Mutations in a minibinder designed against a Pseudomonadaceae protein

The target was a putative ATP-dependent zinc protease domain-containing protein from Pseudomonadaceae.

Target sequence: MSLKLLTLFSGLVLLSLTAGANERTVYGLSETALIKDLELEVPAKLDTGAVTSSLSAQNVEMFKRDGQDWVRFELAVEGAQEGKTLVKPVVRVSQIKRRADDIPDEDSKTYTVRPVIEMAVCMGDSLQHIEVNLADRTGFEYPFLMGATALREFNALVAPDLSYQAGSPNCA

Starting binder sequence: EDEVYEFTYEDEDDYEAWTGLAVVYPDGTIDLYDDDGERMARGELSRPSDDALRYYDDDGYLIEAAADVRRV

Co-folded model of the target and the binder:
Amino acid sequence: MSLKLLTLFSGLVLLSLTAGANERTVYGLSETALIKDLELEVPAKLDTGAVTSSLSAQNVEMFKRDGQDWVRFELAVEGAQEGKTLVKPVVRVSQIKRRADDIPDEDSKTYTVRPVIEMAVCMGDSLQHIEVNLADRTGFEYPFLMGATALREFNALVAPDLSYQAGSPNCA
Amino acid sequence: EDEVYEFTYEDEDDYEAWTGLAVVYPDGTIDLYDDDGERMARGELSRPSDDALRYYDDDGYLIEAAADVRRV
């Protein structure tokens, strides 16, 4: 009489729990941003106090084409091709309160307008389509300012003691 | 009756958000006031939306005056 020993192999089922949580990404006060349609890397200031992102441009001129608003401009950014005029559709026109110092006389408007375009921007491994206004930022340290609306798209937390934390843009 | 909205506008320096008031008149005109009560702009209302006030300026451009709008 042979007793059949039933060996129960307890197979350890490794359950890989991949949390599909909406994970926040920590960025520094500065990061490298790649503007995809321009193939241009720029240093960006991540500014939670700003609403709209801004890219440095000069010779900004709005015009109408087939009942639509368009903008022509030149990038005022180091590494951009000098004298190259870019033409983009305007997604909205934003009203901006002017600095008192920039109002040449009392008959001048106290506001200005900025055309807003959509751009594909890569930061770290995250590619987002964000709204960006065009203004002359050549007097500022950063040619690209990332405001709160863009930072929401990147699911960002901004750490004040970090910079360039995300490294070189690498969006597949 | 006049309609009054709080709206958010941005300044030129760093695009920081400020709160202003928009007055929409029955004839479809709109006045925008800054946080100090000074008039920033006047125009003709295009259409309100849930997230912005829009108006035509003197050059015929449709201006989006605010990112956020709240009726008061």
């Amino acid at each position: 009489m042979s007793l059949k020993l039933l060996t129960l192999f307890s197979g350890l089922v490794l359950l890989s729990l991949t949390a599909g949580a909406n994970e926040r990404t920590v960025y520094g006060l500065s990061e490298t941003a790649l503007i995809k349609d321009l193939e241009l890397e720029v240093p960006a200031k991540l500014d939670t106090g700003a609403v709209t992102s801004s890219l440095s441009a000069q010779n900004v001129e709005m015009f109408k084409r087939d009942g639509q608003d368009w903008v022509r401009f030149e990038l005022a950014v180091e590494g951009a091709q000098e004298g190259k005029t870019l033409v983009k559709p305007v997604v909205r026109v934003s009203q901006i309160k002017r600095r008192a110092d920039d109002i040449p006389d009392e008959d001048s408007k106290t506001y200005t307008v900025r055309p807003v375009i959509e751009m594909a921007v890569c930061m770290g491994d995250s590619l987002q389509h964000i709204e960006v206004n065009l203004a002359d930022r050549t007097g500022f340290e950063y040619p690209f300012l990332m405001g709160a609306t863009a930072l929401r798209e990147f699911n960002a937390l901004v750490a004040p003691d970090l910079s360039y934390q995300a490294g070189s843009p690498n969006c597949a | 009756e006049d309609e009054v909205y709080e709206f958010t506008y941005e300044d030129e320096d760093d695009y920081e958000a400020w709160t202003g008031l928009a007055v929409v008149y029955p004839d479809g005109t709109i006045d925008l006031y800054d946080d100090d009560g000074e008039r920033m702009a006047r125009g003709e209302l295009s259409r309100p939306s849930d997230d912005a006030l829009r108006y035509y300026d003197d050059d015929g451009y449709l201006i989006e005056a605010a990112a956020d709008v709240r009726r008061v």

All structures were modeled, so every effect on binding described here is a prediction rather than a measurement.

Design 1 introduced Tyr9→Val and Gly20→Pro into the starting binder, the first parent, and scored below it. The mutations lay in strand 2 and a loop, respectively. Neither sequence could be placed reliably on the target, so contacts offered no explanation.

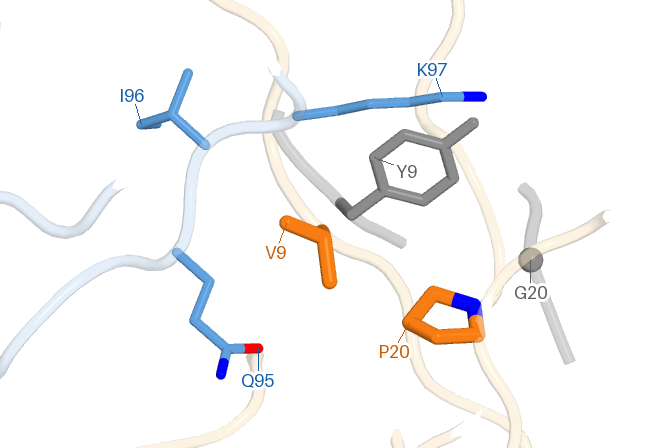
Tyr9→Val and Gly20→Pro with target Gln95, Ile96 and Lys97, showing old side chains in gray, new ones in orange and target residues in blue. These views use one predicted model apiece and draw its polar contacts as dashes; a bond that most other predictions lack is treated as absent in the text.

Design 2 paired Asp13→Val in a loop with Ile63→Leu in strand 8 and underperformed the parent in silico. One mutation removed a charge and the other moved a hydrophobic branch, but the binding mode remained uncertain. The starting sequence was kept.

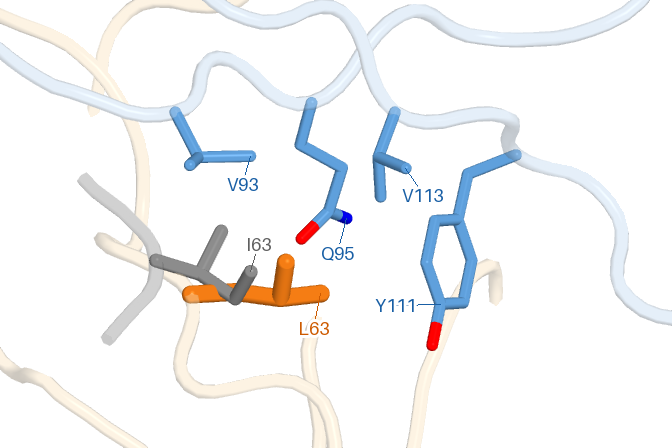
Ile63→Leu with target Val93, Gln95, Tyr111 and Val113.

Design 3 combined Thr19→Gly, Asp35→Glu and Tyr61→Phe for a predicted gain, and became the parent. A well-defined complex now emerged. Binder Glu35, in a loop, formed a salt bridge with target Lys97, perhaps helped by its longer reach. Phe61, in strand 8, rested against target Met62, Phe63, Lys64 and Asp69, a partly nonpolar patch that may suit a ring without a hydroxyl. Binder Gly19 made no lasting contact. The three contributions could not be separated.

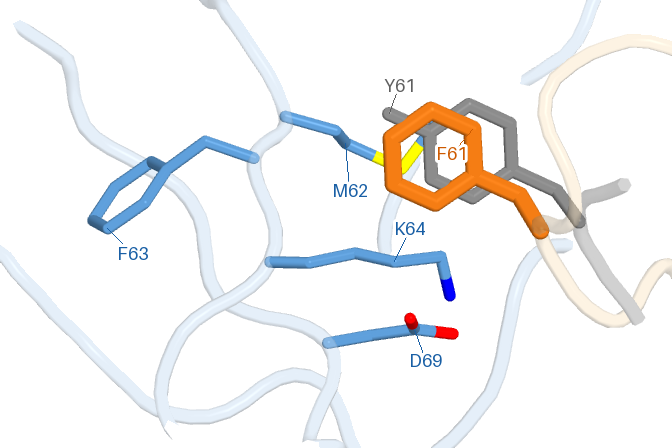
Tyr61→Phe with target Met62, Phe63, Lys64 and Asp69.

Design 4, with Gly60→Glu and Ile63→Met in strand 8, was expected to reduce affinity sharply and lacked a reliable placement. In the parent, the backbone of binder Gly60 hydrogen-bonded to target Lys64, while Ile63 lay against target Val93, Gln95 and Val113. Flexible methionine may have fitted between these valines less well than strand-favoring isoleucine, although the glycine substitution could also have been responsible.

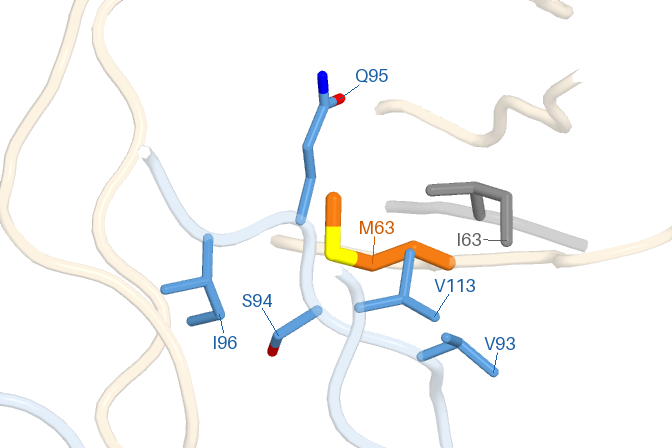
Ile63→Met laid onto the parent's pose, with target Val93, Gln95 and Val113.

Design 5 carried Asp14→Gly and Gly20→Pro and outperformed the parent in silico, replacing it. Binder Asp14, in strand 3, had formed a salt bridge with target Arg114, hydrogen-bonded to Asn133 and packed against Leu145. Glycine kept only the backbone pairing with target Val51, which binder Glu16 now also touched. Removing a charged group from beside a leucine may have eased the fit. Pro20 made no persistent target contact, though it might have stiffened its loop.

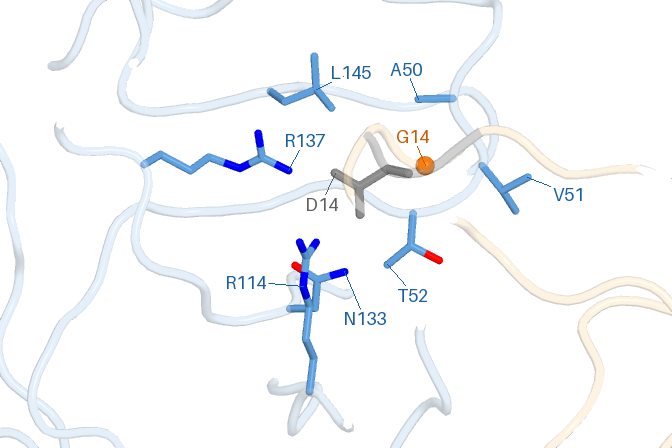
Asp14→Gly with target Val51, Arg114, Asn133 and Leu145.

In design 6, Glu12→Gly, Gly60→Tyr and Leu62→Tyr produced a large predicted loss, with no dependable binding mode. The parent's loop residue Glu12 had made backbone hydrogen bonds with target Lys97 and Arg114, packed against Arg98, and formed a hydrogen bond and a salt bridge with Arg99, despite sitting near the like-charged Asp102. Glycine may have loosened this loop. The tyrosines also added bulk to strand 8, where binder Leu62 had only grazed target Asp69 and Val93.

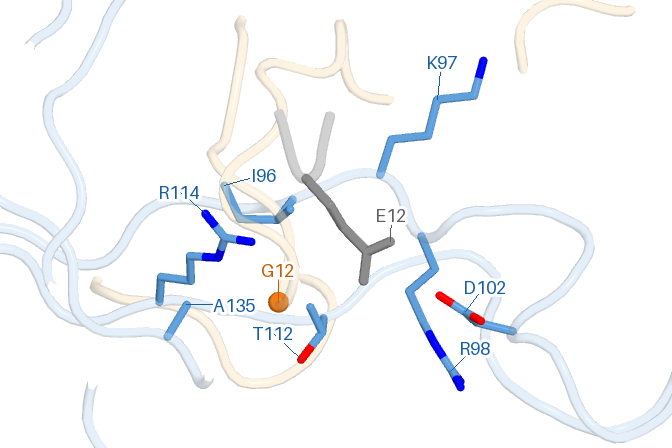
Glu12→Gly laid onto the parent's pose, with target Lys97, Arg98, Asp102 and Arg114.

Design 7 contained Tyr15→Asp, Glu44→Arg and Phe61→Asn and scored far below the parent. Binder Tyr15, in strand 3, had hydrogen-bonded to target Asp47 and covered Gly49 and Ala50. Aspartate gained a salt bridge with target Arg137 but put a negative charge beside Asp47. Small, polar Asn61 gave up the phenylalanine's packing, while binder position 44 made no steady contact in either form. The binder shifted, losing contacts from Glu10 to target Val51 and Thr52 and from Glu12 to target Lys97.

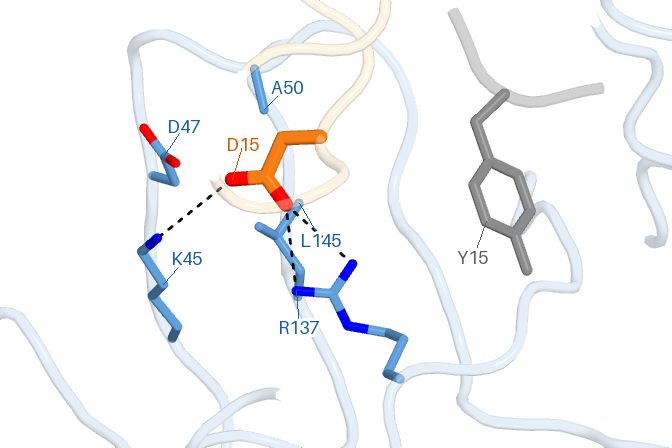
Tyr15→Asp with the parent laid onto the new pose, showing target Asp47, Ala50 and Arg137.

Phe7→Tyr and Trp18→Pro, in design 8, were expected to reduce affinity. Neither original binder residue, in strand 1 and a loop respectively, had consistently touched the target, and Pro18 only brushed target Lys97. Binder Glu12 lost its hydrogen bond to the backbone of target Arg99. An indirect effect through the binder's fold was possible, but the contacts explained little.

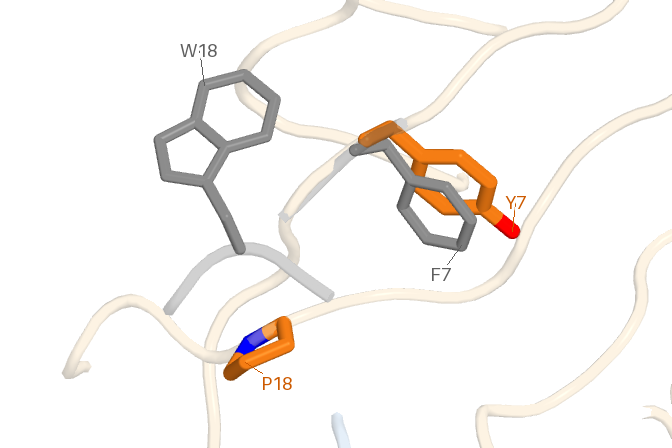
Trp18→Pro and Phe7→Tyr, with no target residue near enough to be drawn.

Design 9, bearing Gly14→Val and Met40→Gln, underperformed badly in silico and gave no trustworthy complex. Binder Gly14 had paired with the backbone of target Val51, where branched valine may have been too bulky. Binder Met40, in strand 6, had lightly touched target Gln95, Thr110 and Tyr111, and glutamine made this position more polar beside an aromatic ring.

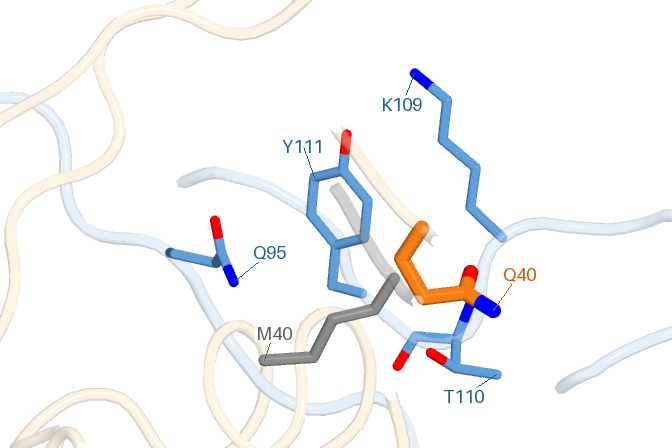
Met40→Gln laid onto the parent's pose, with target Gln95, Lys109, Thr110 and Tyr111.

Design 10 shortened two acidic side chains through Glu10→Asp and Glu35→Asp, at a large predicted loss. Its placement was uncertain. In the parent, Glu10 of strand 2 packed against target Val51, hydrogen-bonded to Thr52 and paired with the backbone of Lys97, while binder Glu35 formed a salt bridge with that same lysine. Aspartate preserved the charge but may have lacked the reach at either position.

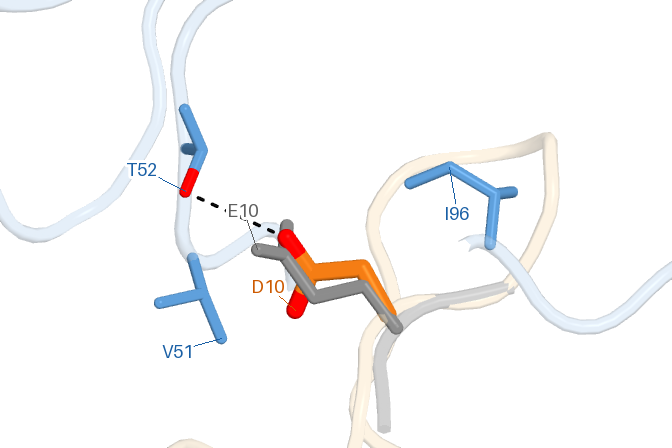
Glu10→Asp with target Val51, Thr52 and Ile96.

With Met40→Arg and Phe61→Ile, design 11 scored well below the parent and could not be positioned with confidence. Isoleucine, though hydrophobic, lacked the flat ring that had spanned target Met62, Phe63, Lys64 and Asp69. Arginine at binder position 40 added a positive charge near a lysine-bearing stretch of the target. Either change could have been costly.

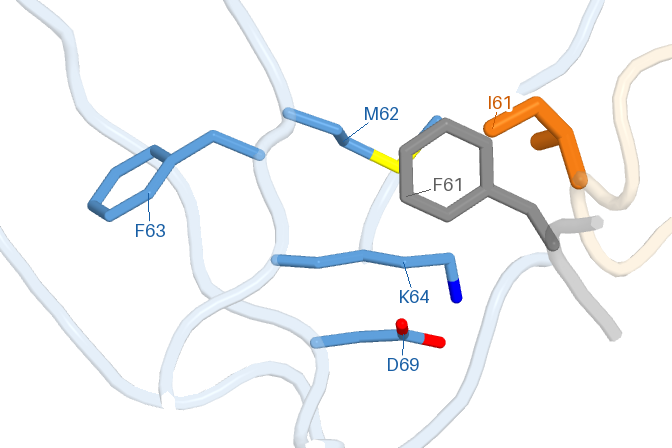
Phe61→Ile laid onto the parent's pose, with target Met62, Phe63, Lys64 and Asp69.

Design 12 introduced Ala41→His and Gly60→Asp and underperformed in silico, leaving design 5 as the parent. Binder Ala41, in strand 6, had packed against target Tyr111, a contact the larger histidine did not maintain. Binder Glu12 also lost its hydrogen bond to the backbone of target Arg99. Asp60 retained the backbone hydrogen bond to target Lys64, so that bond did not strictly require glycine.

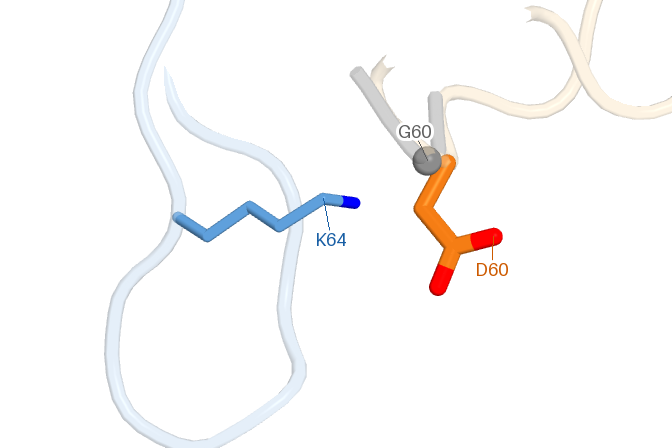
Gly60→Asp with target Lys64.

Design 13 brought together Asp13→Leu, Met40→Phe and Pro48→Ala, was expected to enhance affinity, and became the parent. Binder Leu13 exchanged a salt bridge with target Arg99 for hydrophobic packing against Phe140. Phe40 turned methionine's glancing contact into packing against target Gln95, Lys109 and Tyr111, while Ala48 made no steady contact. Binder Tyr9, Pro20 and Asp34 also settled against target Tyr111, although Tyr9 left target Gln95 and Ile96, and Glu12 lost its salt bridge to target Arg99. Added nonpolar packing plausibly outweighed the lost charge pairs.

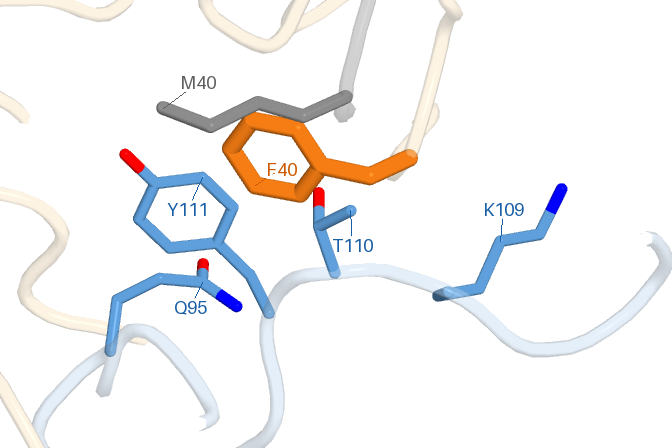
Met40→Phe with target Gln95, Lys109, Thr110 and Tyr111.

For design 14, Gly60→Val, Ile63→Pro and Ala65→Ile gave a steep predicted loss and no reliable complex. Proline lacks a backbone amide hydrogen and probably distorted strand 8, besides removing the isoleucine that packed against target Val93, Gln95 and Val113. The other mutations added bulk where the binder met target Lys64 and where its loop residue Ala65 had skimmed target Gln95.

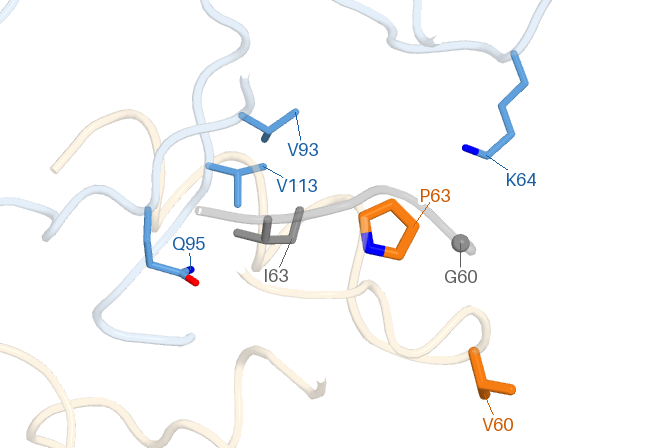
Ile63→Pro and Gly60→Val laid onto the parent's pose, with target Lys64, Val93, Gln95 and Val113.

Design 15, with Glu12→Ser and Leu62→Lys, scored about level with the parent and was not carried forward. Binder Ser12 kept the backbone hydrogen bonds to target Lys97 and Arg114 and replaced the like-charge approach to Asp102 with a hydrogen bond. It lost contact with target Arg98 and Arg99, but binder Asp11 and Leu13 picked up Arg99, so the changes may have balanced. Binder Lys62, like leucine, scarcely reached target Asp69 and Val93.

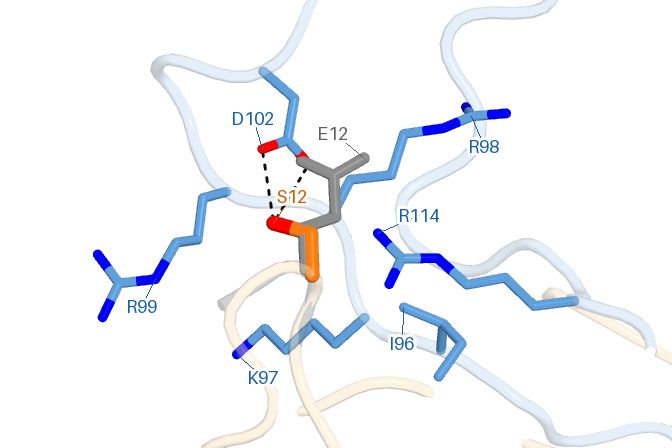
Glu12→Ser with target Lys97, Arg98, Arg99, Asp102 and Arg114.

Tyr9→Trp and Glu10→Asp, in strand 2 of design 16, were expected to reduce affinity greatly and left the binding mode unresolved. Tryptophan may have crowded the site where binder Tyr9 met target Lys97 and Tyr111. Glu10→Asp had also accompanied a large loss in design 10, which suggested that reaching target Thr52 mattered, although the mutation was never tested alone.

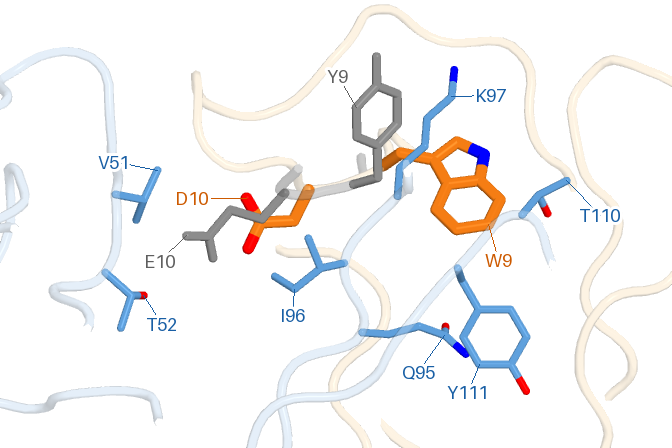
Glu10→Asp and Tyr9→Trp with target Val51, Thr52, Lys97 and Tyr111.

Design 17 combined Glu12→Val, Asp34→Gly and Glu64→Asp and scored far below the parent, without a credible placement. Valine put a branched, nonpolar group among charged target residues, where serine had been tolerated. Glycine removed the side chain of binder Asp34, a loop residue that hydrogen-bonded to target Thr110 and packed against Tyr111. Binder Glu64 had lain against target Arg92 and paired with the backbones of Val93 and Gln95, an arrangement that aspartate, a poorer strand former, may have weakened.

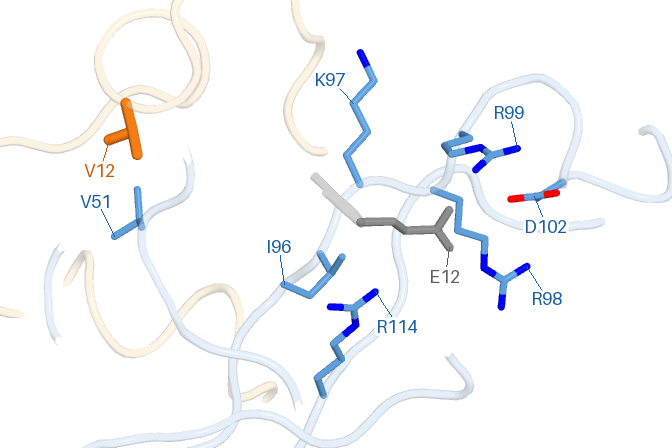
Glu12→Val laid onto the parent's pose, with target Lys97, Arg98, Arg99, Asp102 and Arg114.

Design 18 added Tyr9→Val and Tyr15→His for a predicted gain, and both were kept. Binder Val9 left target Lys97 but packed against Gln95, Ile96 and Tyr111, suggesting a good fit for a compact, strand-favoring residue. The same mutation had been part of a loss in design 1, with a different partner and parent. Binder His15 retained contact with target Ala50 while giving up Asp47 and Gly49. Binder Asp11 gained packing against target Lys97, and Leu13 against target Arg99.

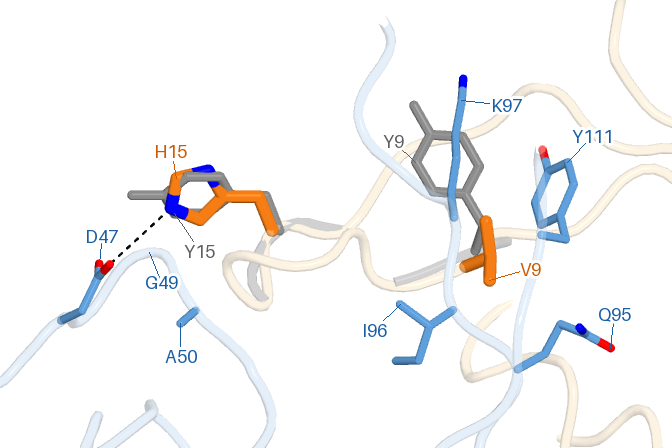
Tyr9→Val and Tyr15→His with target Asp47, Ala50, Gln95, Ile96 and Tyr111.

Design 18 was the best overall, scoring far above the starting binder with a confidently modeled interface. It carried Tyr9→Val, Asp13→Leu, Asp14→Gly, Tyr15→His, Thr19→Gly, Gly20→Pro, Asp35→Glu, Met40→Phe, Pro48→Ala and Tyr61→Phe.

Final binder sequence: EDEVYEFTVEDELGHEAWGPLAVVYPDGTIDLYDEDGERFARGELSRASDDALRYYDDDGFLIEAAADVRRV

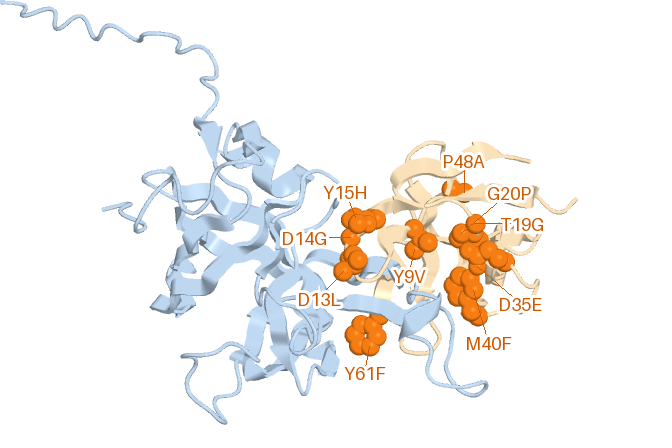
The final complex, with the target in pale blue, the binder in pale orange and side chains that differ from the start as orange spheres.

The predictions favored a binder held by backbone pairing in two regions: binder positions 10, 12 and 14 with target Lys97 and Val51, and binder Glu64 with target Val93 and Gln95. Around these, they favored compact hydrophobic residues at binder positions 9 and 63, leucine at 13 against target Phe140, and phenylalanine at 40 and 61, against target Tyr111 and the Met62–Lys64 stretch respectively. The preferred polar contacts came from binder Glu10 to target Thr52, Asp34 to target Thr110 and Glu35 to target Lys97. Binder position 12 accepted glutamate or serine, position 15 did best with histidine or tyrosine, and positions 14 and 60 did best with glycine.

Because mutations always came in groups, the features to avoid were inferred rather than isolated. Predicted losses accompanied shorter acids at binder positions 10, 35 and 64, tryptophan at 9, glycine or valine at 12, valine at 14, and a negative charge at 15 beside target Asp47. They also accompanied glutamine or arginine at binder position 40, every replacement tried for Gly60 or Ile63, and removal of the aromatic ring at 61.